Sequence edits in a minibinder against RsmG

The target was the bacterial 16S rRNA (guanine(527)-N(7))-methyltransferase RsmG.

Target sequence: MNNEFLAFINSYEDELKKYNKVHNITRLKDIKAAALDSIEILNFVEFKSGINIADIGSGAGFPAIFLAFLKRDCNFYLYEPSYKKSAFLSLIKAKFNLDNVFIKPIKVECEKDLKCDLITSRAFAKTELIVTLCNDITNDNTKFILYKGSFVKDELDCLNEYKLHERNNRIFLEFYKKDFKIITN

Starting binder sequence: QPPAVARAPVVREFRAKLEEGKAKGATVEELFDLLDEFAPRMDPAQYDYSLEAVNSAEHERIP

The predicted pose of the binder on its target:
């Protein structure tokens, strides 16, 4: 276990609990477990140096803040239109000097100027909607990593090809945009 | 057949109250409070499925 990461989790949890008392931005109970769950994808998928990652519906920062802490050589764009939540993310970025984190206080479908290599999301929306909302920031080679659970099997009809990675009670859904079925094409 | 998660009585009851709340103008915070009310009756898969519905409702409301 990385001691620096454990210290980060503990400091993050203190900040979240303080902020949550006033702003109630999350109902998450076990912060440490959620932080460890956030990084588990790194056992299955390589995050190459220099890639641009968009995290959709970032909320309190799961998974993106914890991935960004460990992958300082990747660029993380956190799309969170709620002002209370994006302000918290800005506070965390500043406190922990996360220079590779870029807070985007907008809906992702409003982004026009960024193309991403990787899309992450947890507990935000069904797979088809996520791909649709990300249309303007992705290309055929963009990879989606969606933090799902046992119900993911009901969302696979829209995909020609995919991978499922299971650890504990988490299922990560991995696919490329090119494998998403386009109704019009 | 629809997925077992979507058919579970607790999930159907939650979805009905969620849609009723949305129609009555419930705030995002009130929709999360509704989820918290149902959470003790849900297994992890039912909770995650229901949480996605609340998060999607939140997204729809942002201009």
């Amino acid at each position: 276990m990385n001691n620096e990461f454990l210290a980060f989790i503990n400091s993050y949890e203190d900040e979240l609990k303080k902020y949550n008392k006033v702003h109630n931005i999350t109902r998450l109970k076990d912060i440490k477990a959620a932080a460890l769950d956030s990084i588990e994808i790194l056992n299955f998928v390589e995050f190459k140096s220099g890639i641009n990652i968009a995290d959709i519906g970032s909320g309190a920062g799961f998974p993106a803040i914890f991935l960004a802490f460990l992958k300082r050589d990747c660029n993380f764009y956190l799309y969170e239109p709620s002002y209370k939540k994006s302000a918290f993310l800005s506070l965390i970025k500043a406190k922990f000097n996360l220079d590779n984190v870029f807070i985007k206080p907008i809906k992702v479908e409003c982004e026009k100027d960024l193309k991403c290599d990787l899309i992450t999301s947890r507990a935000f929306a069904k797979t088809e909607l996520i791909v649709t909302l990300c249309n303007d920031i992705t290309n055929d080679n963009t990879k989606f990593i969606l933090y799902k659970g046992s119900f993911v099997k009901d969302e696979l009809d829209c995909l020609n090809e995919y991978k499922l990675h299971e650890r504990n009670n988490r299922i990560f859904l991995e696919f490329y945009k090119k494998d998403f079925k386009i109704i019009t094409n | 057949q629809p997925p077992a998660v979507a058919r579970a009585p607790v999930v159907r009851e939650f979805r009905a109250k969620l849609e009723e709340g949305k129609a009555k103008g419930a705030t995002v915070e009130e929709l999360f409070d509704l989820l918290d009310e149902f959470a003790p009756r849900m297994d992890p898969a039912q909770y995650d499925y229901s949480l996605e519905a609340v998060n999607s409702a939140e997204h729809e409301r942002i201009p």

All structures and changes in binding described here were predicted by computer, and none was measured in an experiment.

The first mutant carried N55R and E58L, and predicted binding was reduced relative to the start. In the binder's third helix, N55 had hydrogen bonded to the backbone of target A123 and rested against F124, while binder E58 had formed a salt bridge with target K85. The mutant could not be placed reliably on the target. Arginine may have been too long for the first site, and leucine could not pair with a lysine, but the two effects were not separated.

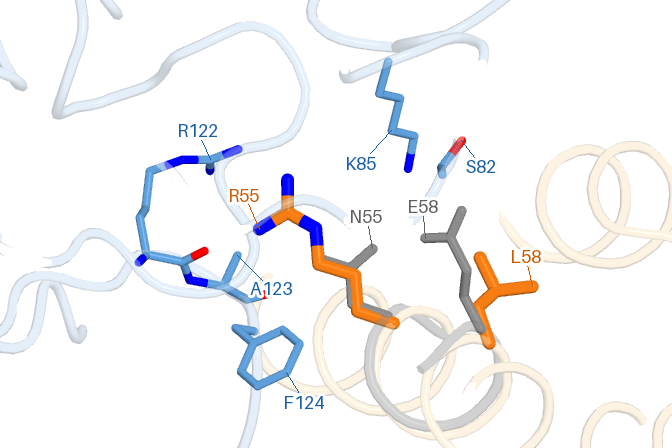
N55R and E58L laid onto the earlier pose near target K85, A123 and F124, with old side chains gray, new ones orange and target residues blue. The close-ups each come from a single predicted structure, whose polar contacts are dashed; the text follows the consensus of the predictions, so the two can differ.

E58Y with I62Y was also expected to hurt. The acid facing target K85 was again removed. Binder I62, in the C-terminal loop, had lain against target P81 and K107 and made a backbone hydrogen bond to K107. No dependable pose emerged to show what either tyrosine did.

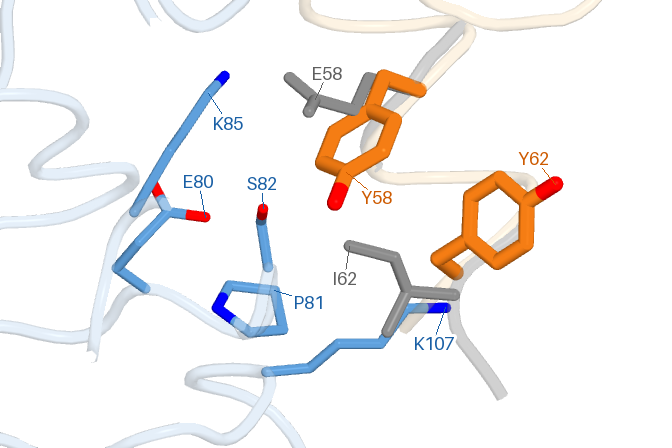
E58Y and I62Y laid onto the earlier pose beside target P81, K85 and K107.

Combining D48L with I62W reduced predicted binding, so the start remained the incumbent. Binder D48, in the third helix, had no consistent target contact to lose, while tryptophan added considerable bulk where I62 had met target P81 and K107. Poor fit there was plausible, but the mutant's placement was too uncertain to blame either edit.

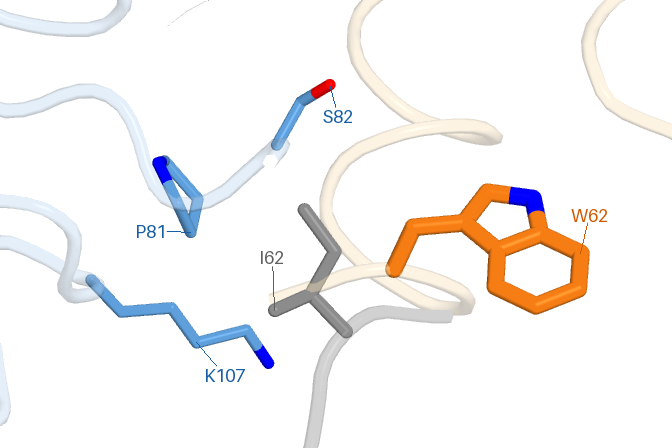
I62W overlaid on the earlier pose, with target P81, S82 and K107.

With D48E and S56T, predicted binding was greatly improved, and this mutant became the incumbent. Binder E48 formed salt bridges with target R122 and R170, suggesting that an extra methylene let the acid reach partners that aspartate could not. Further along the third helix, T56 kept the serine's hydrogen bond to the backbone of target F124 and added one between the two backbones. Binder E52 also gained contact with target F124. This comparison alone could not divide the credit between the edits.

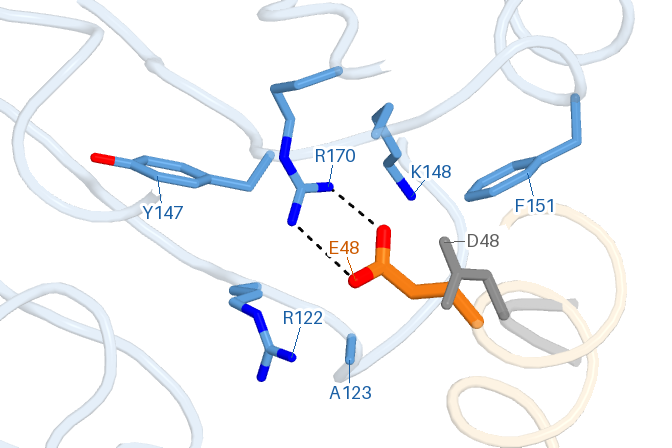
D48E among target residues including R122, F151 and R170.

E52M plus I62T reduced predicted binding against the new incumbent. Binder E52, in the third helix, had lain along target A123, F124 and A125 and paired with K148, although it was also close to the like charge of target E155. Methionine kept the packing and extended it to target K126 and F151, but gave up the salt bridge. Binder T62 kept its backbone hydrogen bond to target K107 but stopped packing against it. Either loss may have outweighed the added contact.

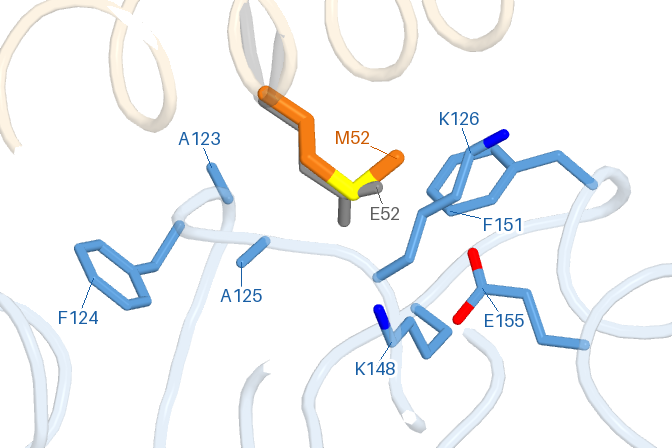
E52M with target A123, F124, K148, F151 and E155.

The pair V5I and E48D was expected to hurt. In the binder's N-terminal loop, isoleucine touched target F151 just as valine had, and nearby binder P3 gained contact with target D154. The shorter D48, however, lost the salt bridges to target R122 and R170 and only grazed R170. That loss of reach seemed the likelier cause.

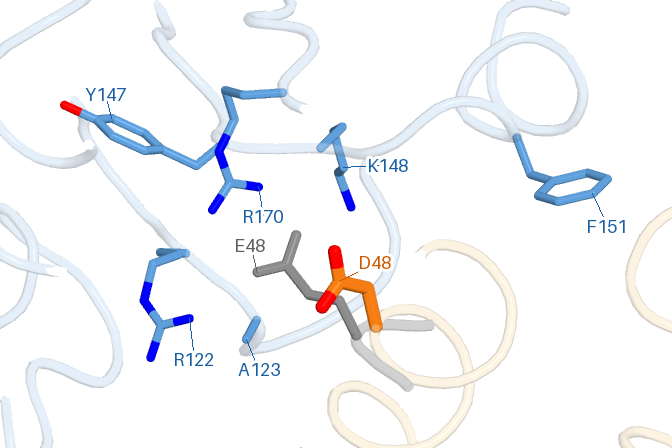
E48D shown with target R122, K148 and R170.

Predicted binding was sharply reduced by D36N with L51R. Binder D36, in the second helix, had formed a salt bridge with target R27, and binder L51, in the third, had sat against target A123. The edits neutralized the acid and put a long, charged side chain at a nonpolar contact. Either could have been costly, and there was no trustworthy pose to distinguish them.

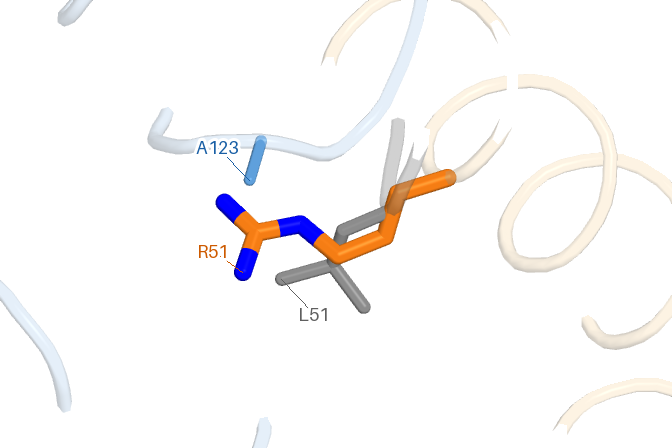
L51R next to target A123.

E48T, made alone, was expected to hurt a great deal. Threonine had neither the charge nor the length with which glutamate had engaged target R122 and R170, and the binder no longer had a well-defined placement. Since binder T56 was still present, this mutant showed that E48 mattered to the prediction in its own right.

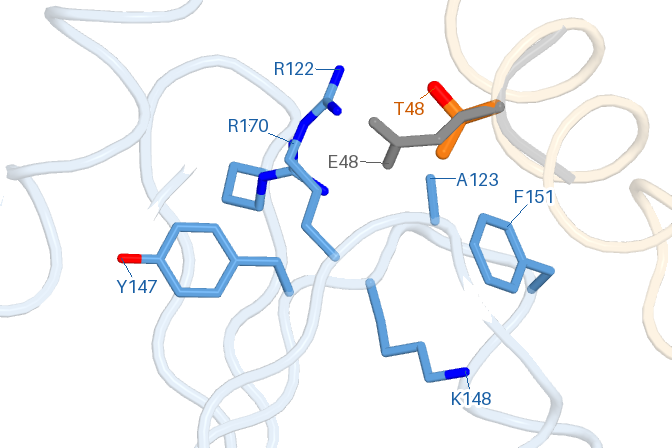
E48T laid onto the earlier pose near target R122 and R170.

A45D together with H59Y improved predicted binding, and both of these third-helix edits were carried forward. Binder A45 had only brushed target S150 and F151, whereas aspartate settled against G149 and S150 and hydrogen bonded to the serine's side chain and backbone. Binder Y59 preserved the histidine's contacts with target K107, E109 and F124, added packing against P81, E109 and L133, and hydrogen bonded to the backbone of V108. The larger ring appeared to fill this site more fully while still offering a polar group. Binder P3 also gained contact with target D154, as did binder E48 with target F151. Neither edit was tested alone.

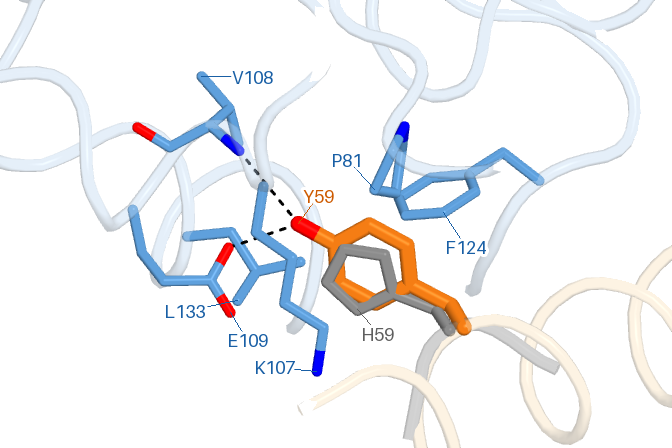
H59Y surrounded by target P81, K107, V108, E109, F124 and L133.

Y49I left predicted binding essentially unchanged, and the incumbent stayed. Both side chains at this third-helix position lay against target F151, which suggested that nonpolar contact was enough and the tyrosine's ring and hydroxyl were dispensable.

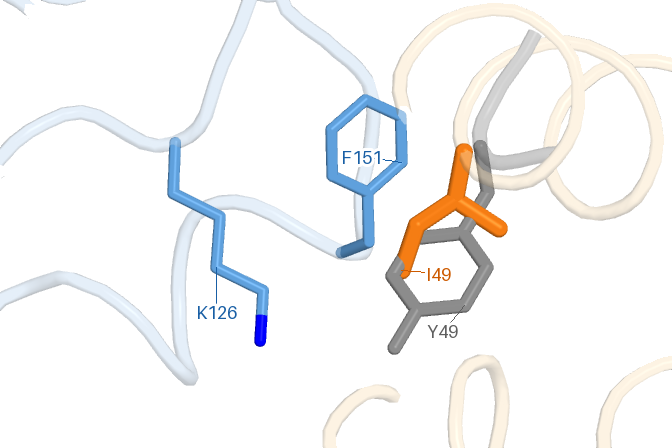
Y49I beside target K126 and F151.

E20A made no appreciable difference to predicted binding and was not kept. The position lay in the binder's first helix, where neither glutamate nor alanine made lasting contact with the target.

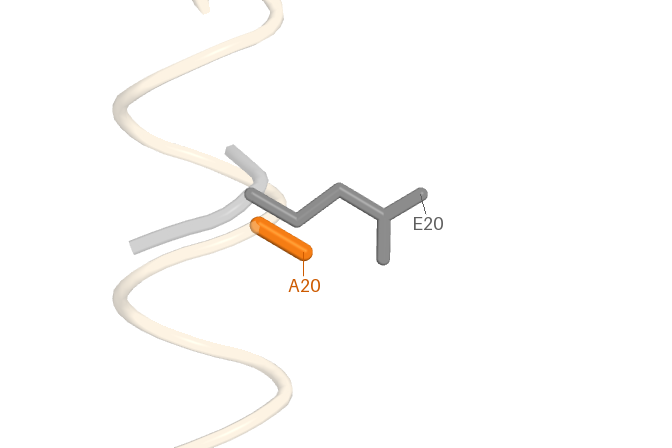
E20A, with no target residue near enough to be drawn.

The single edit P3S was expected to help, and it joined the incumbent. Proline in the binder's N-terminal loop had rested on target F151 and D154. Serine instead lay against target K153 and hydrogen bonded to D154 through both backbone and side chain. Proline lacks a backbone NH and a hydroxyl, so supplying these donors beside an acidic residue probably explained the gain.

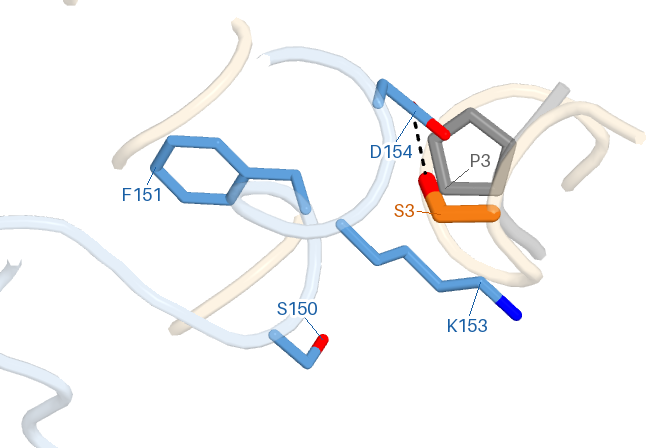
P3S near target F151, K153 and D154.

A mutant with V5F and N55W showed greatly reduced predicted binding. Binder W55 spread over target K85, A123 and F124 but lost the asparagine's hydrogen bond to the A123 backbone. Binder F5 touched target S150 as well as F151, while binder S3 lost its packing against target K153 and its backbone hydrogen bond to D154. The added aromatic surface apparently did not make up for the lost interactions.

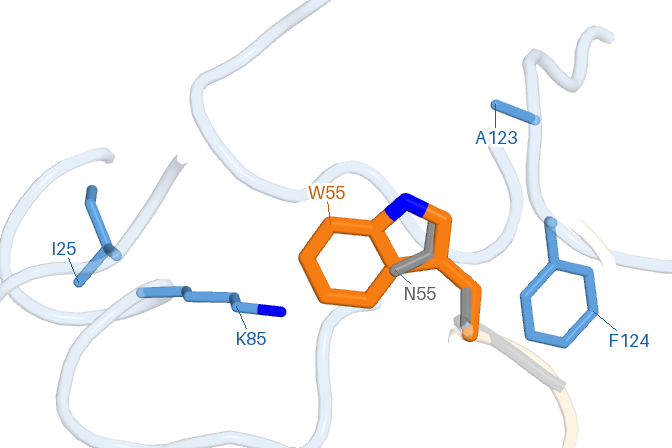
N55W with target I25, K85, A123 and F124.

When V5F was paired with E29T, predicted binding was reduced. Binder E29, in the second helix, had formed a salt bridge with target R27, which threonine hardly reached. Binder F5 still met target F151, but binder S3 lost the same contacts as before, and binder D45 came away from target G149. The repeated loss at S3 suggested that phenylalanine disturbed the N-terminal loop, though its cost could not be separated from that of E29T.

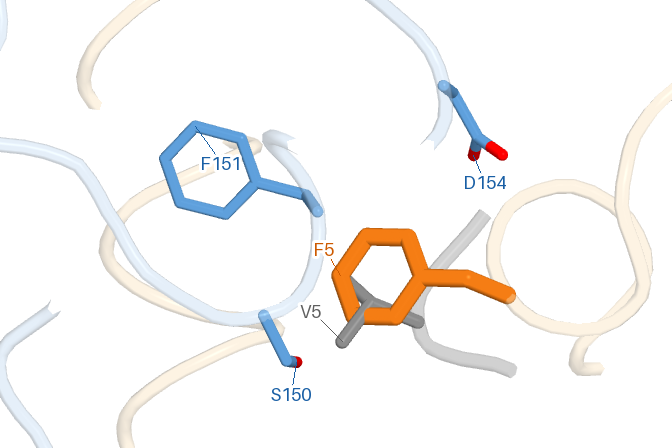
V5F alongside target S150, F151 and D154.

D36R and T56M together were expected to hurt. Binder R36 still touched target R27, but a salt bridge had become a meeting of positive charges. Binder M56 lay against target F124, A125 and L129 at the expense of the hydrogen bonds to the F124 backbone, and binder Y59 lost contact with target L133. Both repulsion and lost hydrogen bonding were plausible causes.

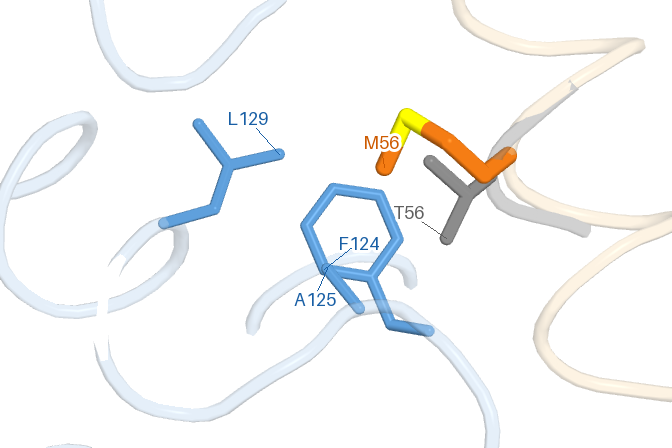
T56M next to target F124, A125 and L129.

Predicted binding was about the same with E60L and R61M, so neither was retained. At this end of the binder's third helix, residue 60 only skimmed target K107 and residue 61 had no regular partner, before or after. The new hydrophobic side chains seemed to have little to engage.

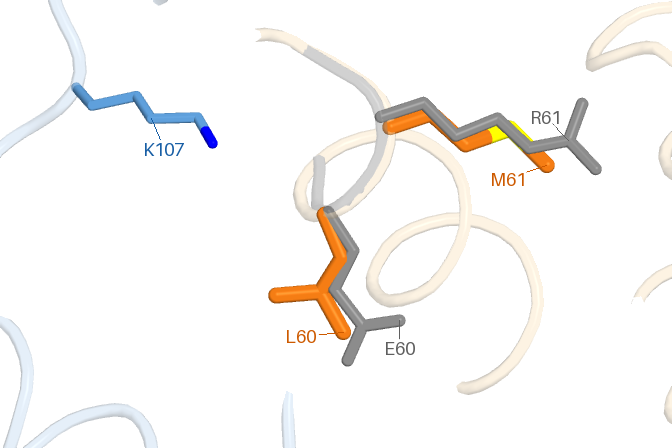
E60L and R61M near target K107.

P2K combined with E52Y reduced predicted binding. Binder residue 2, in the N-terminal loop, stayed at the fringe of the interface. Binder Y52 added contact with target F151 but replaced the salt bridge to K148 with a hydrogen bond. Although binder I62 gained contact with target S82, binder L51 left target A123 and binder T56 lost its hydrogen bonds to target F124. The ring may have unsettled its neighbors on the helix.

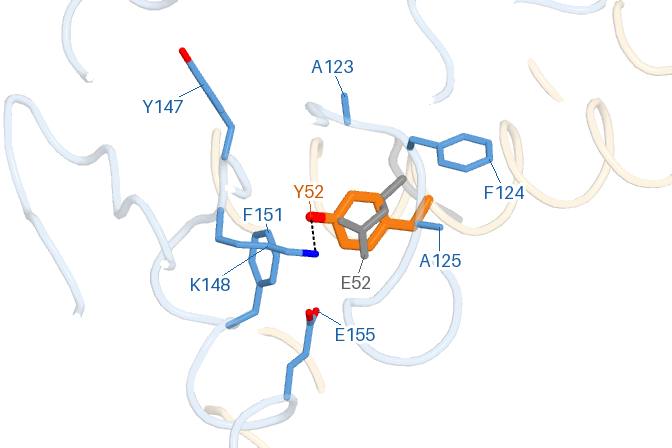
E52Y among target A123, F124, K148 and F151.

With A6R and D45N, predicted binding was effectively unchanged, and the incumbent stood. Binder R6, in the N-terminal loop, leaned on target D154, which alanine had scarcely touched. Binder N45 kept the hydrogen bond to the backbone of target S150 but lost the aspartate's other contacts. Either the charge at 45 mattered little or the edits offset each other.

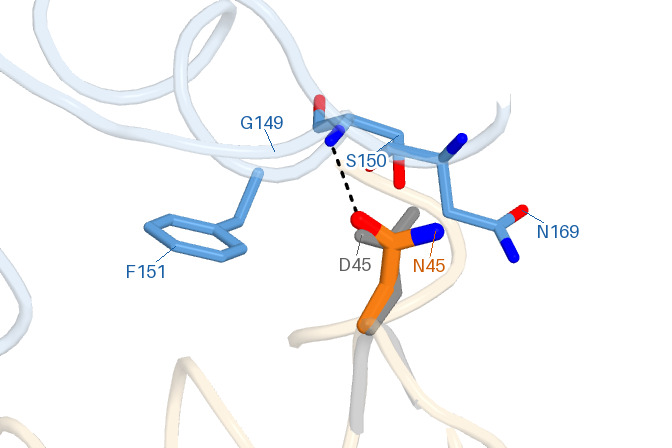
D45N beside target G149, S150, F151 and N169.

The best design overall carried P3S, A45D, D48E, S56T and H59Y, and its predicted binding was greatly improved over the start, with a confidently modelled interface.

Final binder sequence: QPSAVARAPVVREFRAKLEEGKAKGATVEELFDLLDEFAPRMDPDQYEYSLEAVNTAEYERIP

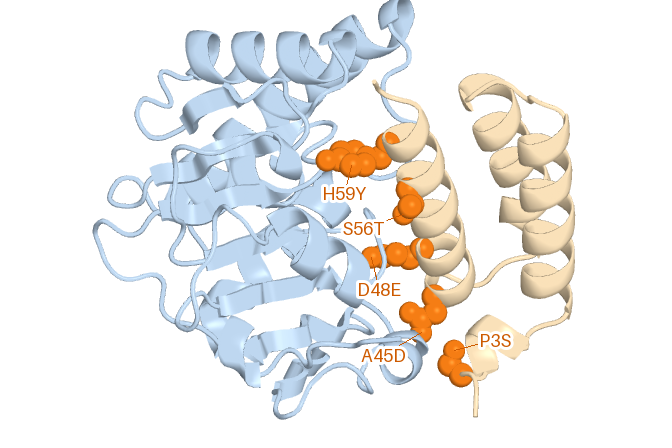
The whole final complex, with the target pale blue, the binder pale orange and side chains that differ from the start as orange spheres.

The predictions favored a binder whose third helix carried most of the interface. The clearest preference was glutamate at 48, long enough to reach target R170 and, in some models, R122. Around it, the favored binder had E52 paired with target K148, E58 paired with target K85, leucine at 51 against target A123, and compact polar residues at 55 and 56 bonding to the target backbone at A123 and F124. It also had a hydrogen bond acceptor at 45 for target S150, tyrosine at 59 among target P81, E109 and L133, and isoleucine at 62 against target P81 and K107. Outside that helix, the predictions favored serine at 3 for target D154, valine at 5 on target F151, and acids at 29, 33 and 36 around target R27.

Most of these preferences came from paired edits, and binder position 33 was never varied, so they were less certain than those at 3 and 48. Binder positions 20, 49, 60 and 61 tolerated the substitutions tried. The predictions argued against shortening E48, removing or reversing acids that faced the target's basic residues, and adding bulk at the cost of salt bridges or backbone hydrogen bonds.